Substitutions in a minibinder against a Halothiobacillus UPF0033 domain

This site asks a binder to cover greasy side chains while accommodating the charges scattered around them. The target is a UPF0033 domain-containing protein from Halothiobacillus, and the starting design is a helical minibinder of 73 residues. Every structure and binding outcome here is a model's prediction, with nothing measured.

Target sequence: MSTLIVDARGLRCPMPLLKARKAISSLKDGAQLEVWATDPGAEADFKAYCEQAGHDLLRMEPGRDEEGATWLKIVLVCRR

Starting binder: GDEVDEVIRYFYDLFEELDVDSEEARRLKRQFIEAMRRLFRAYKQGRSSSAFTIFVINLIDEFEKIIDRIKSR

On the target, a loop carrying Arg12, Cys13 and Pro14 leads into a helix bearing Met15, Leu17, Leu18, Lys19, Arg21 and Lys22. A neighbouring helix supplies Ala44, Asp45, Ala48, Tyr49 and Gln52. The binder meets them with its first and third helices. Each trial modifies the incumbent, the best design so far. Substituted residues always belong to the binder, and the partners they touch to the target.

Trial 1 puts glutamate in place of Asp2, tyrosine in place of Glu6, arginine in place of Tyr10 and leucine in place of Ile54. Asp2 has no steady partner, Glu6 grazes Met15, Tyr10 rests on Leu18, and Ile54 on Ala48 and Tyr49. Predicted binding is weaker. No reliable pose emerges, though a charge facing Leu18 is a plausible liability.

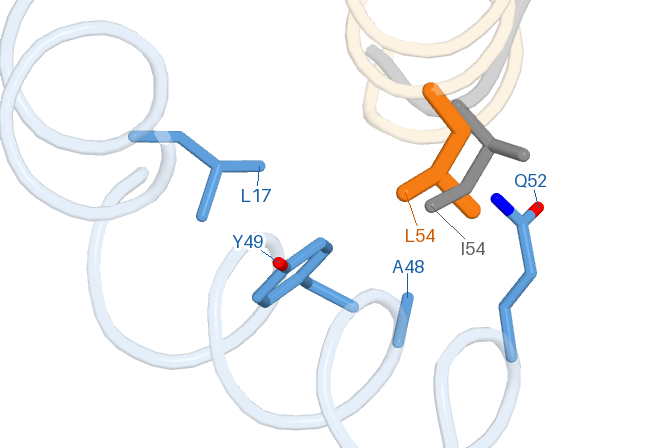
Leucine in place of Ile54 near target Leu17, Ala48, Tyr49 and Gln52, with the old side chain gray, the new orange and the target blue. Dashes in these pictures mark polar contacts in a single prediction; a bond that most other predictions lack is treated as absent in the text.

Trial 2 has valine in place of Glu3, which leans on Cys13, arginine in place of Ile54, and threonine in place of Asn58, which hydrogen-bonds to Gln52. The set is predicted to be tolerated, leaving the incumbent standing. Val3 only brushes the target loop, and Arg54 and Thr58 find no partner. A new backbone hydrogen bond from binder Gly1 to Arg12 may compensate.

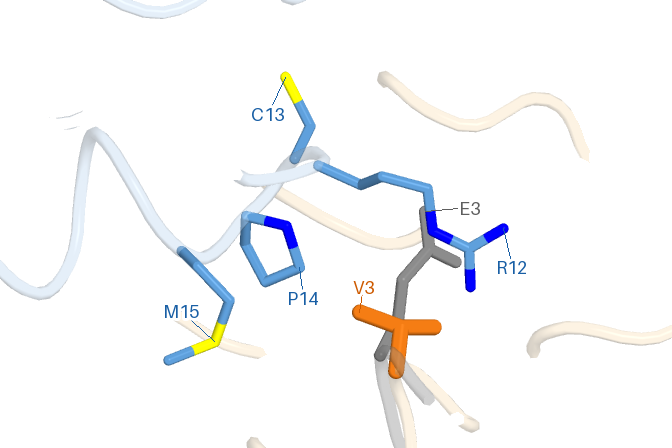
Valine in place of Glu3 near target Arg12, Cys13, Pro14 and Met15, with the old binder overlaid on the new pose.

Trial 3 tries tryptophan in place of Asp2, phenylalanine in place of Ser50, leucine in place of Ile54 and arginine in place of Ile57. Ser50 skims Ala44 and Asp45, while Ile57 lies against Leu17, Leu18 and Tyr49. This is a poorer predicted binder. Its pose is uncertain, but burying arginine in that hydrophobic patch could be costly.

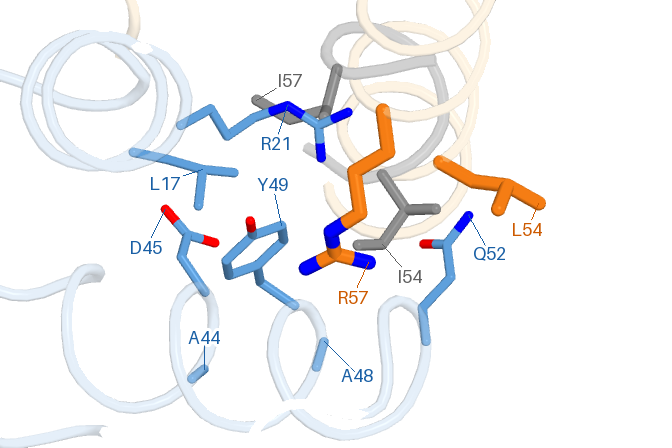
Arginine in place of Ile57 and leucine in place of Ile54, near target Leu17, Arg21, Asp45 and Tyr49.

Trial 4 brings aspartate in place of Glu3, isoleucine in place of Val7, glutamate in place of Ser49 and phenylalanine in place of Ser50. Val7 sits on Pro14, and both serines lie close to Asp45. The combination is predicted to destabilize the complex. With no dependable pose, repulsion between Glu49 and the target's Asp45 remains a guess.

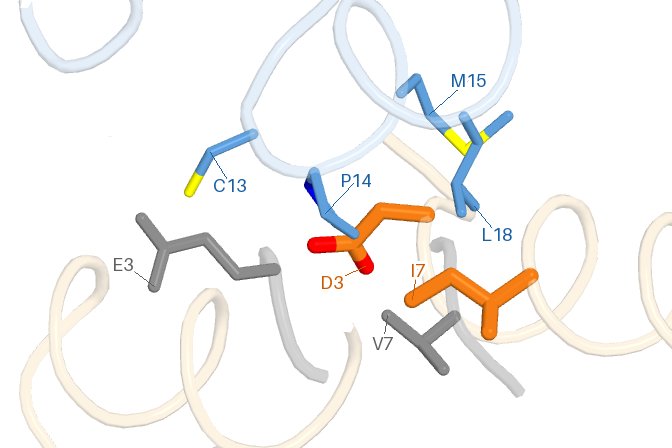
Isoleucine in place of Val7 and aspartate in place of Glu3, near target Cys13, Pro14, Met15 and Leu18.

Trial 5 uses methionine in place of Glu3, beside Cys13, and leucine in place of Ile57, on the hydrophobic patch. It adds glutamate in place of Gln31 and arginine in place of Asp68, neither in contact. Predicted binding is essentially unchanged. Met3 extends to Pro14, and Leu57 keeps the old partners while reaching Arg21. Binder Glu17 pairs with Lys22, but binder Thr53 loses its hydrogen bond to Asp45, so gains and losses may cancel.

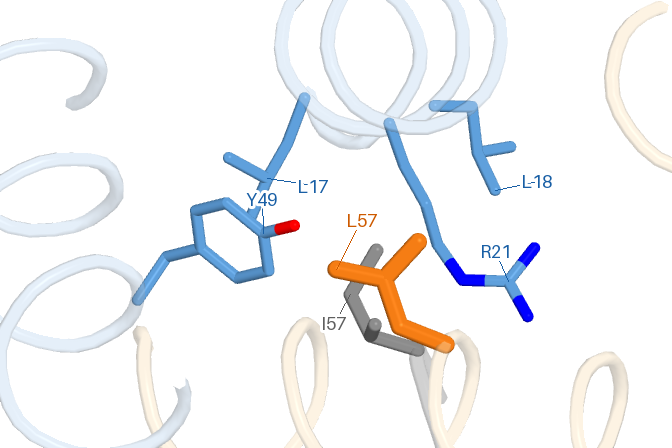
Leucine in place of Ile57 near target Leu17, Leu18, Arg21 and Tyr49.

In trial 6 we have asparagine in place of Asp2, phenylalanine in place of Glu3, and valine in place of Thr53, the partner of Asp45. The predicted effect is neutral. Asn2 meets Arg12, while Phe3 and Val53 both cover Cys13 and Pro14. That packing perhaps offsets the lost hydrogen bonds to Asp45 and Gln52.

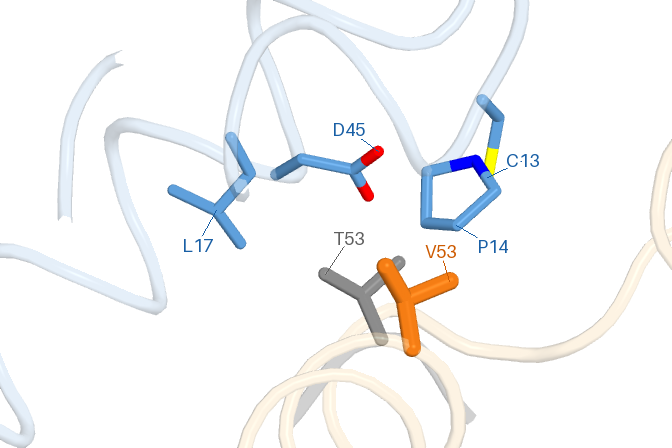
Valine in place of Thr53 near target Cys13, Pro14, Leu17 and Asp45.

Trial 7 combines tyrosine in place of Glu3, phenylalanine in place of Tyr10, phenylalanine in place of Ser50 and asparagine in place of Ile60. Both Tyr10 and Ile60 touch Leu18. The substitutions are predicted to be damaging, and the model settles on no pose. A polar amide may cover Leu18 poorly. Phe50 also recurs from trials 3 and 4, though never alone.

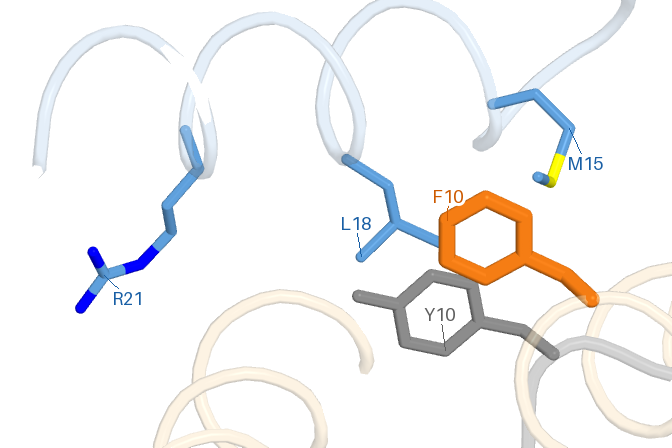
Phenylalanine in place of Tyr10 near target Met15, Leu18 and Arg21.

Trial 8 sets methionine in place of Asp2, arginine in place of Ser49 near Asp45, leucine in place of Ile54, and glutamine in place of Glu64, which forms a salt bridge with Arg21. Predicted binding holds level. Arg49 pairs with Asp39 and Asp45, Met2 covers Cys13 and Pro14, and Leu54 adds Gln52 to the old contacts. Gln64 abandons Arg21, possibly cancelling the gains. Leu54 alone seems unlikely to explain trials 1 and 3.

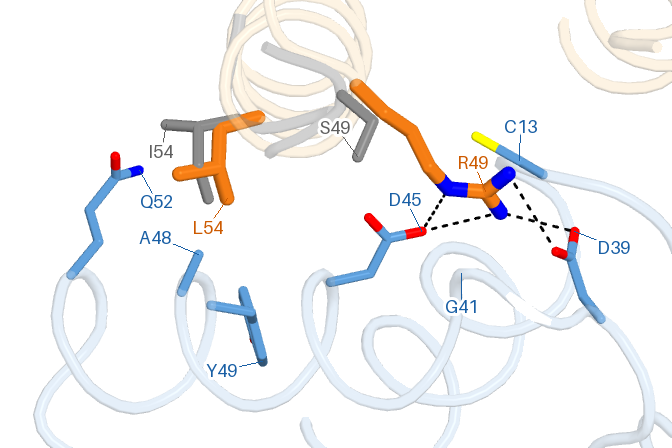
Arginine in place of Ser49 and leucine in place of Ile54, near target Asp39, Asp45, Ala48 and Tyr49.

Trial 9 introduces valine in place of Ile54, glutamate in place of Asp61 and glutamine in place of Glu64. Both original acids pair with Arg21. A poorer predicted binder results, with no trustworthy pose. Since trial 8 accommodates Gln64, disturbing both acids while trimming position 54 may be the difficulty.

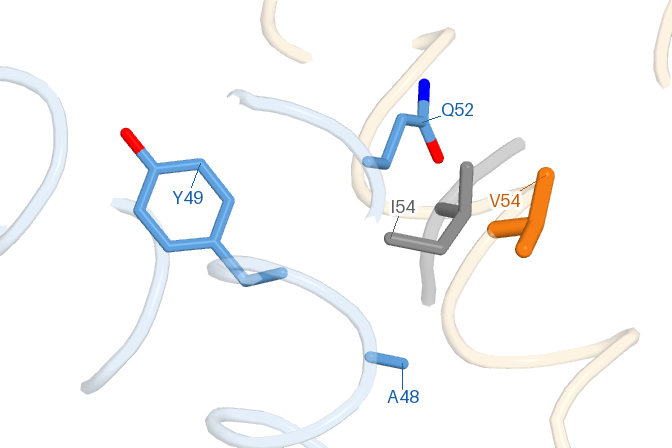
Valine in place of Ile54 near target Ala48, Tyr49 and Gln52.

Trial 10 puts aspartate in place of Glu6, phenylalanine in place of Tyr10, arginine in place of Ser50 and phenylalanine in place of Ile60. Glu6 and Ser50 make only glancing contact, and the other two rest on Leu18. Predicted binding is far stronger, and this becomes the incumbent. Asp6 forms a salt bridge with Arg12 and lies against Met15. Phe10 spans Met15, Leu18 and Lys22, Phe60 spans Leu18, Arg21 and Lys22, and Arg50 has no steady partner. The binder's N-terminal backbone also hydrogen-bonds to Arg12, while the bonds to Asp45 and Gln52 go. The rings probably suit Leu18 and the aliphatic stems of its basic neighbours, although trial 7 shows that Phe10 is no guarantee.

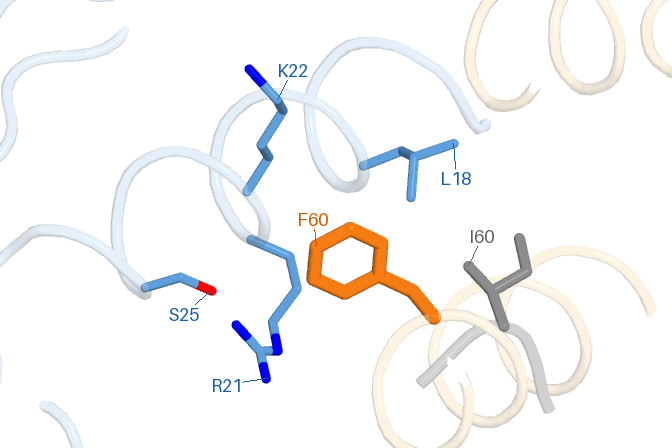
Phenylalanine in place of Ile60 near target Leu18, Arg21, Lys22 and Ser25.

Trial 11 tests glutamine in place of Asp6, aspartate in place of Glu17, leucine in place of Val56 and glutamate in place of Asp61. The acids pair with Arg12, Lys22 and Arg21 respectively, and Val56 touches Leu18. Together these are predicted to destabilize the complex greatly. Glu61 keeps its salt bridge, but Gln6 and Asp17 lose theirs, and Leu56 moves to Pro14 and Leu17. Arg12 also loses the binder's backbone, so its release is a likely cost.

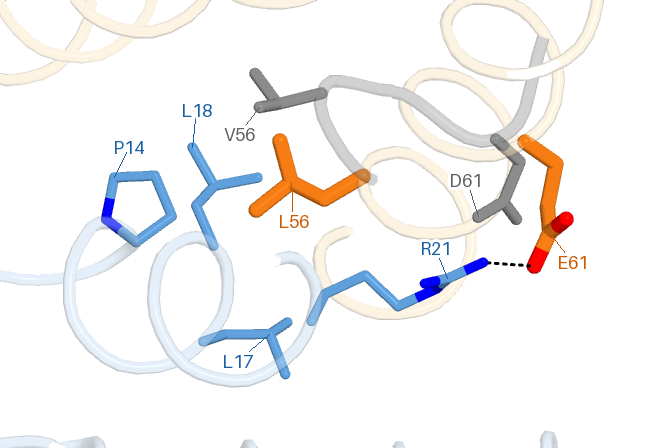
Leucine in place of Val56 and glutamate in place of Asp61, near target Pro14, Leu17, Leu18 and Arg21.

Trial 12 has threonine in place of Val7, leucine in place of Phe52 and valine in place of Thr53, all of which touch Pro14 in the incumbent. The set is predicted to be highly advantageous and is carried forward. Thr7 meets Leu18, Leu52 nestles among Cys13, Pro14, Leu17 and Asp45, and Val53 covers Ala48, Tyr49 and Gln52. Binder Ser49 hydrogen-bonds to Asp45, while binder Ile57 leaves the leucines and Asp61 leaves Arg21. The third helix appears to seat better, though Val53 brought no net gain in trial 6.

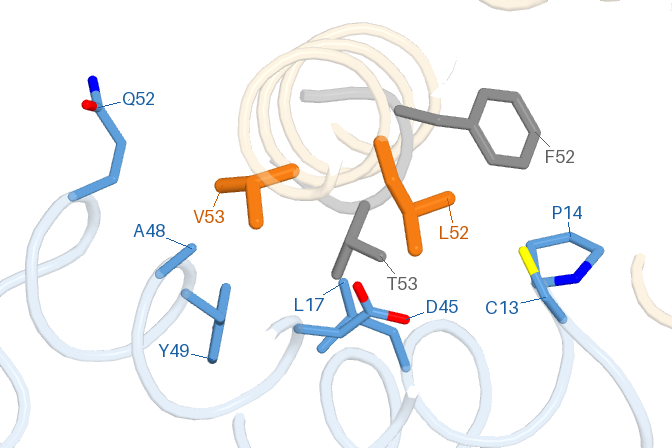
Valine in place of Thr53 and leucine in place of Phe52 near target Pro14, Leu17, Asp45 and Tyr49, with the old binder overlaid on the new pose.

Trial 13 uses leucine in place of Val4, tryptophan in place of Phe40 and threonine in place of Ser48. Only Phe40 reaches the target, grazing Pro14. Predicted binding is much weaker. The binder adopts a different pose, with Thr48 against Cys13 and Pro14 and hydrogen-bonded to the Cys13 backbone. Added bulk may disturb the helical bundle, but the contacts do not settle the cause.

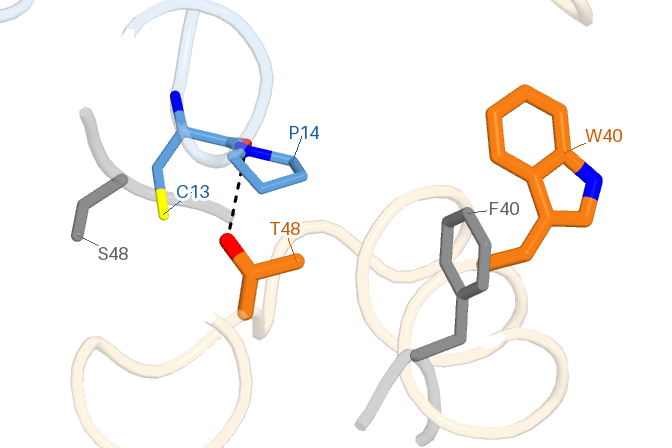
Threonine in place of Ser48 and tryptophan in place of Phe40 near target Cys13 and Pro14, with the old binder overlaid on the new pose.

Trial 14 brings tyrosine in place of Gly1, glutamine in place of Asp6, lysine in place of Ser49 and leucine in place of Val56. Gly1 and Asp6 hold Arg12, Ser49 bonds to Asp45, and Val56 contacts Leu17, Leu18 and Arg21. This is a far poorer predicted binder. The pose shifts, Tyr1 and Gln6 release Arg12, Lys49 turns to Cys13, and Leu56 lies on Pro14 and Leu18. Gln6 and Leu56 recur from trial 11, making both suspect without separating them.

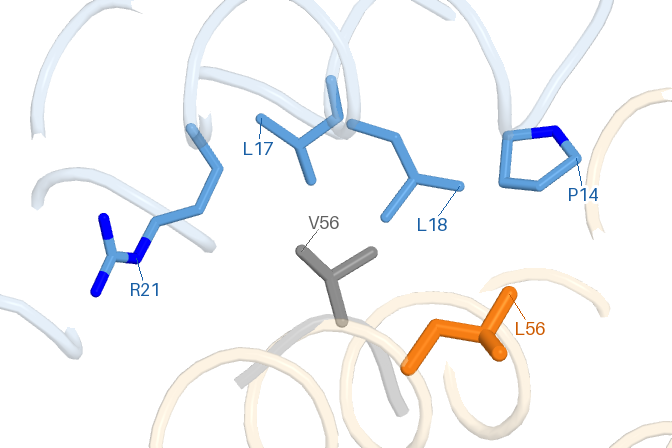
Leucine in place of Val56 near target Pro14, Leu17, Leu18 and Arg21.

Trial 15 tries tyrosine in place of Glu3, tyrosine in place of Phe10, alanine in place of Val56 and proline in place of Glu64. Glu3 skims the target loop, Phe10 and Val56 flank Leu18, and Glu64 pairs with Arg21. The prediction is severely damaging, with no credible pose. Proline could break the helix, and alanine could leave a cavity.

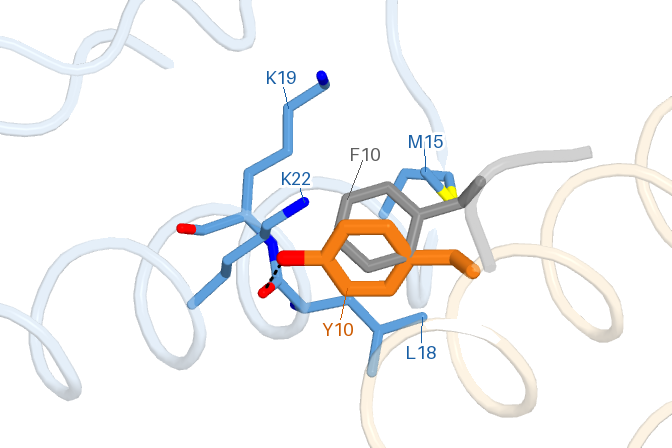
Tyrosine in place of Phe10 near target Met15, Leu18, Lys19 and Lys22.

Trial 16 sets histidine in place of Tyr43, valine in place of Ile57 and lysine in place of Leu59. Ile57 rests on Gln52, while Tyr43 brushes Cys13 and Leu59 brushes Leu18. Predicted binding is far weaker. Val57 moves to Leu17 and Tyr49, His43 and Lys59 have no steady partner, and binder Phe10 and Ser49 shed some packing. Polar replacements may unsettle the binder's own core.

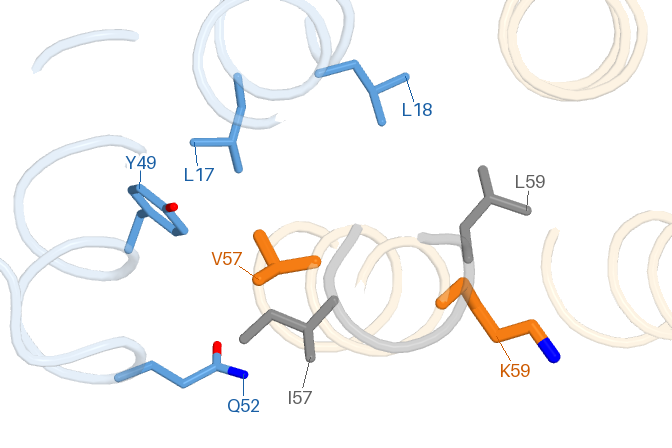
Valine in place of Ile57 and lysine in place of Leu59, near target Leu17, Leu18, Tyr49 and Gln52.

The best design overall comes from trial 12, a far better predicted binder than the start, with a confidently modelled interface. It carries Asp6, Thr7, Phe10, Arg50, Leu52, Val53 and Phe60.

Final binder: GDEVDDTIRFFYDLFEELDVDSEEARRLKRQFIEAMRRLFRAYKQGRSSRALVIFVINLFDEFEKIIDRIKSR

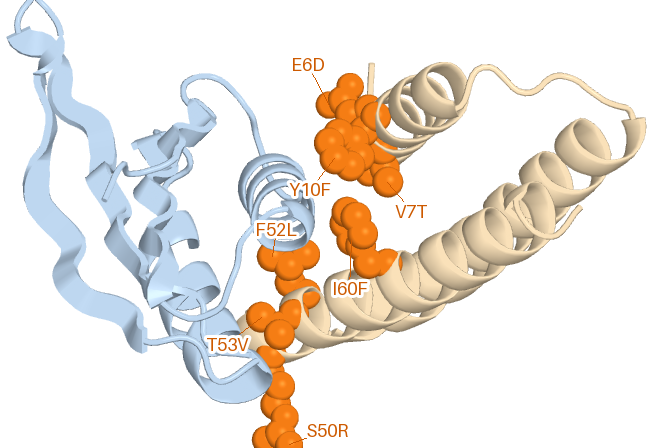
The final complex, with the target pale blue, the binder pale orange and side chains that differ from the start as orange spheres.

The predictions favor a hydrophobic centre with polar anchors around it, though no substitution is tested alone. At the centre, phenylalanines at binder positions 10 and 60 cover the target's Leu18 and Lys22, helped by binder Thr7, Phe11 and Leu14. Leucine at 52 and valines at 53 and 56 fit the surface from target Pro14 and Leu17 across to Tyr49. Around them, binder Asp6 and the Gly1 backbone hold Arg12, Ser49 meets Asp45, and Glu64 pairs with Arg21. The predictions argue against releasing Arg12, placing charged or amide side chains against Leu18, resizing Val56, putting phenylalanine at binder position 50 or proline in the third helix, and disturbing residues that may support the binder's fold.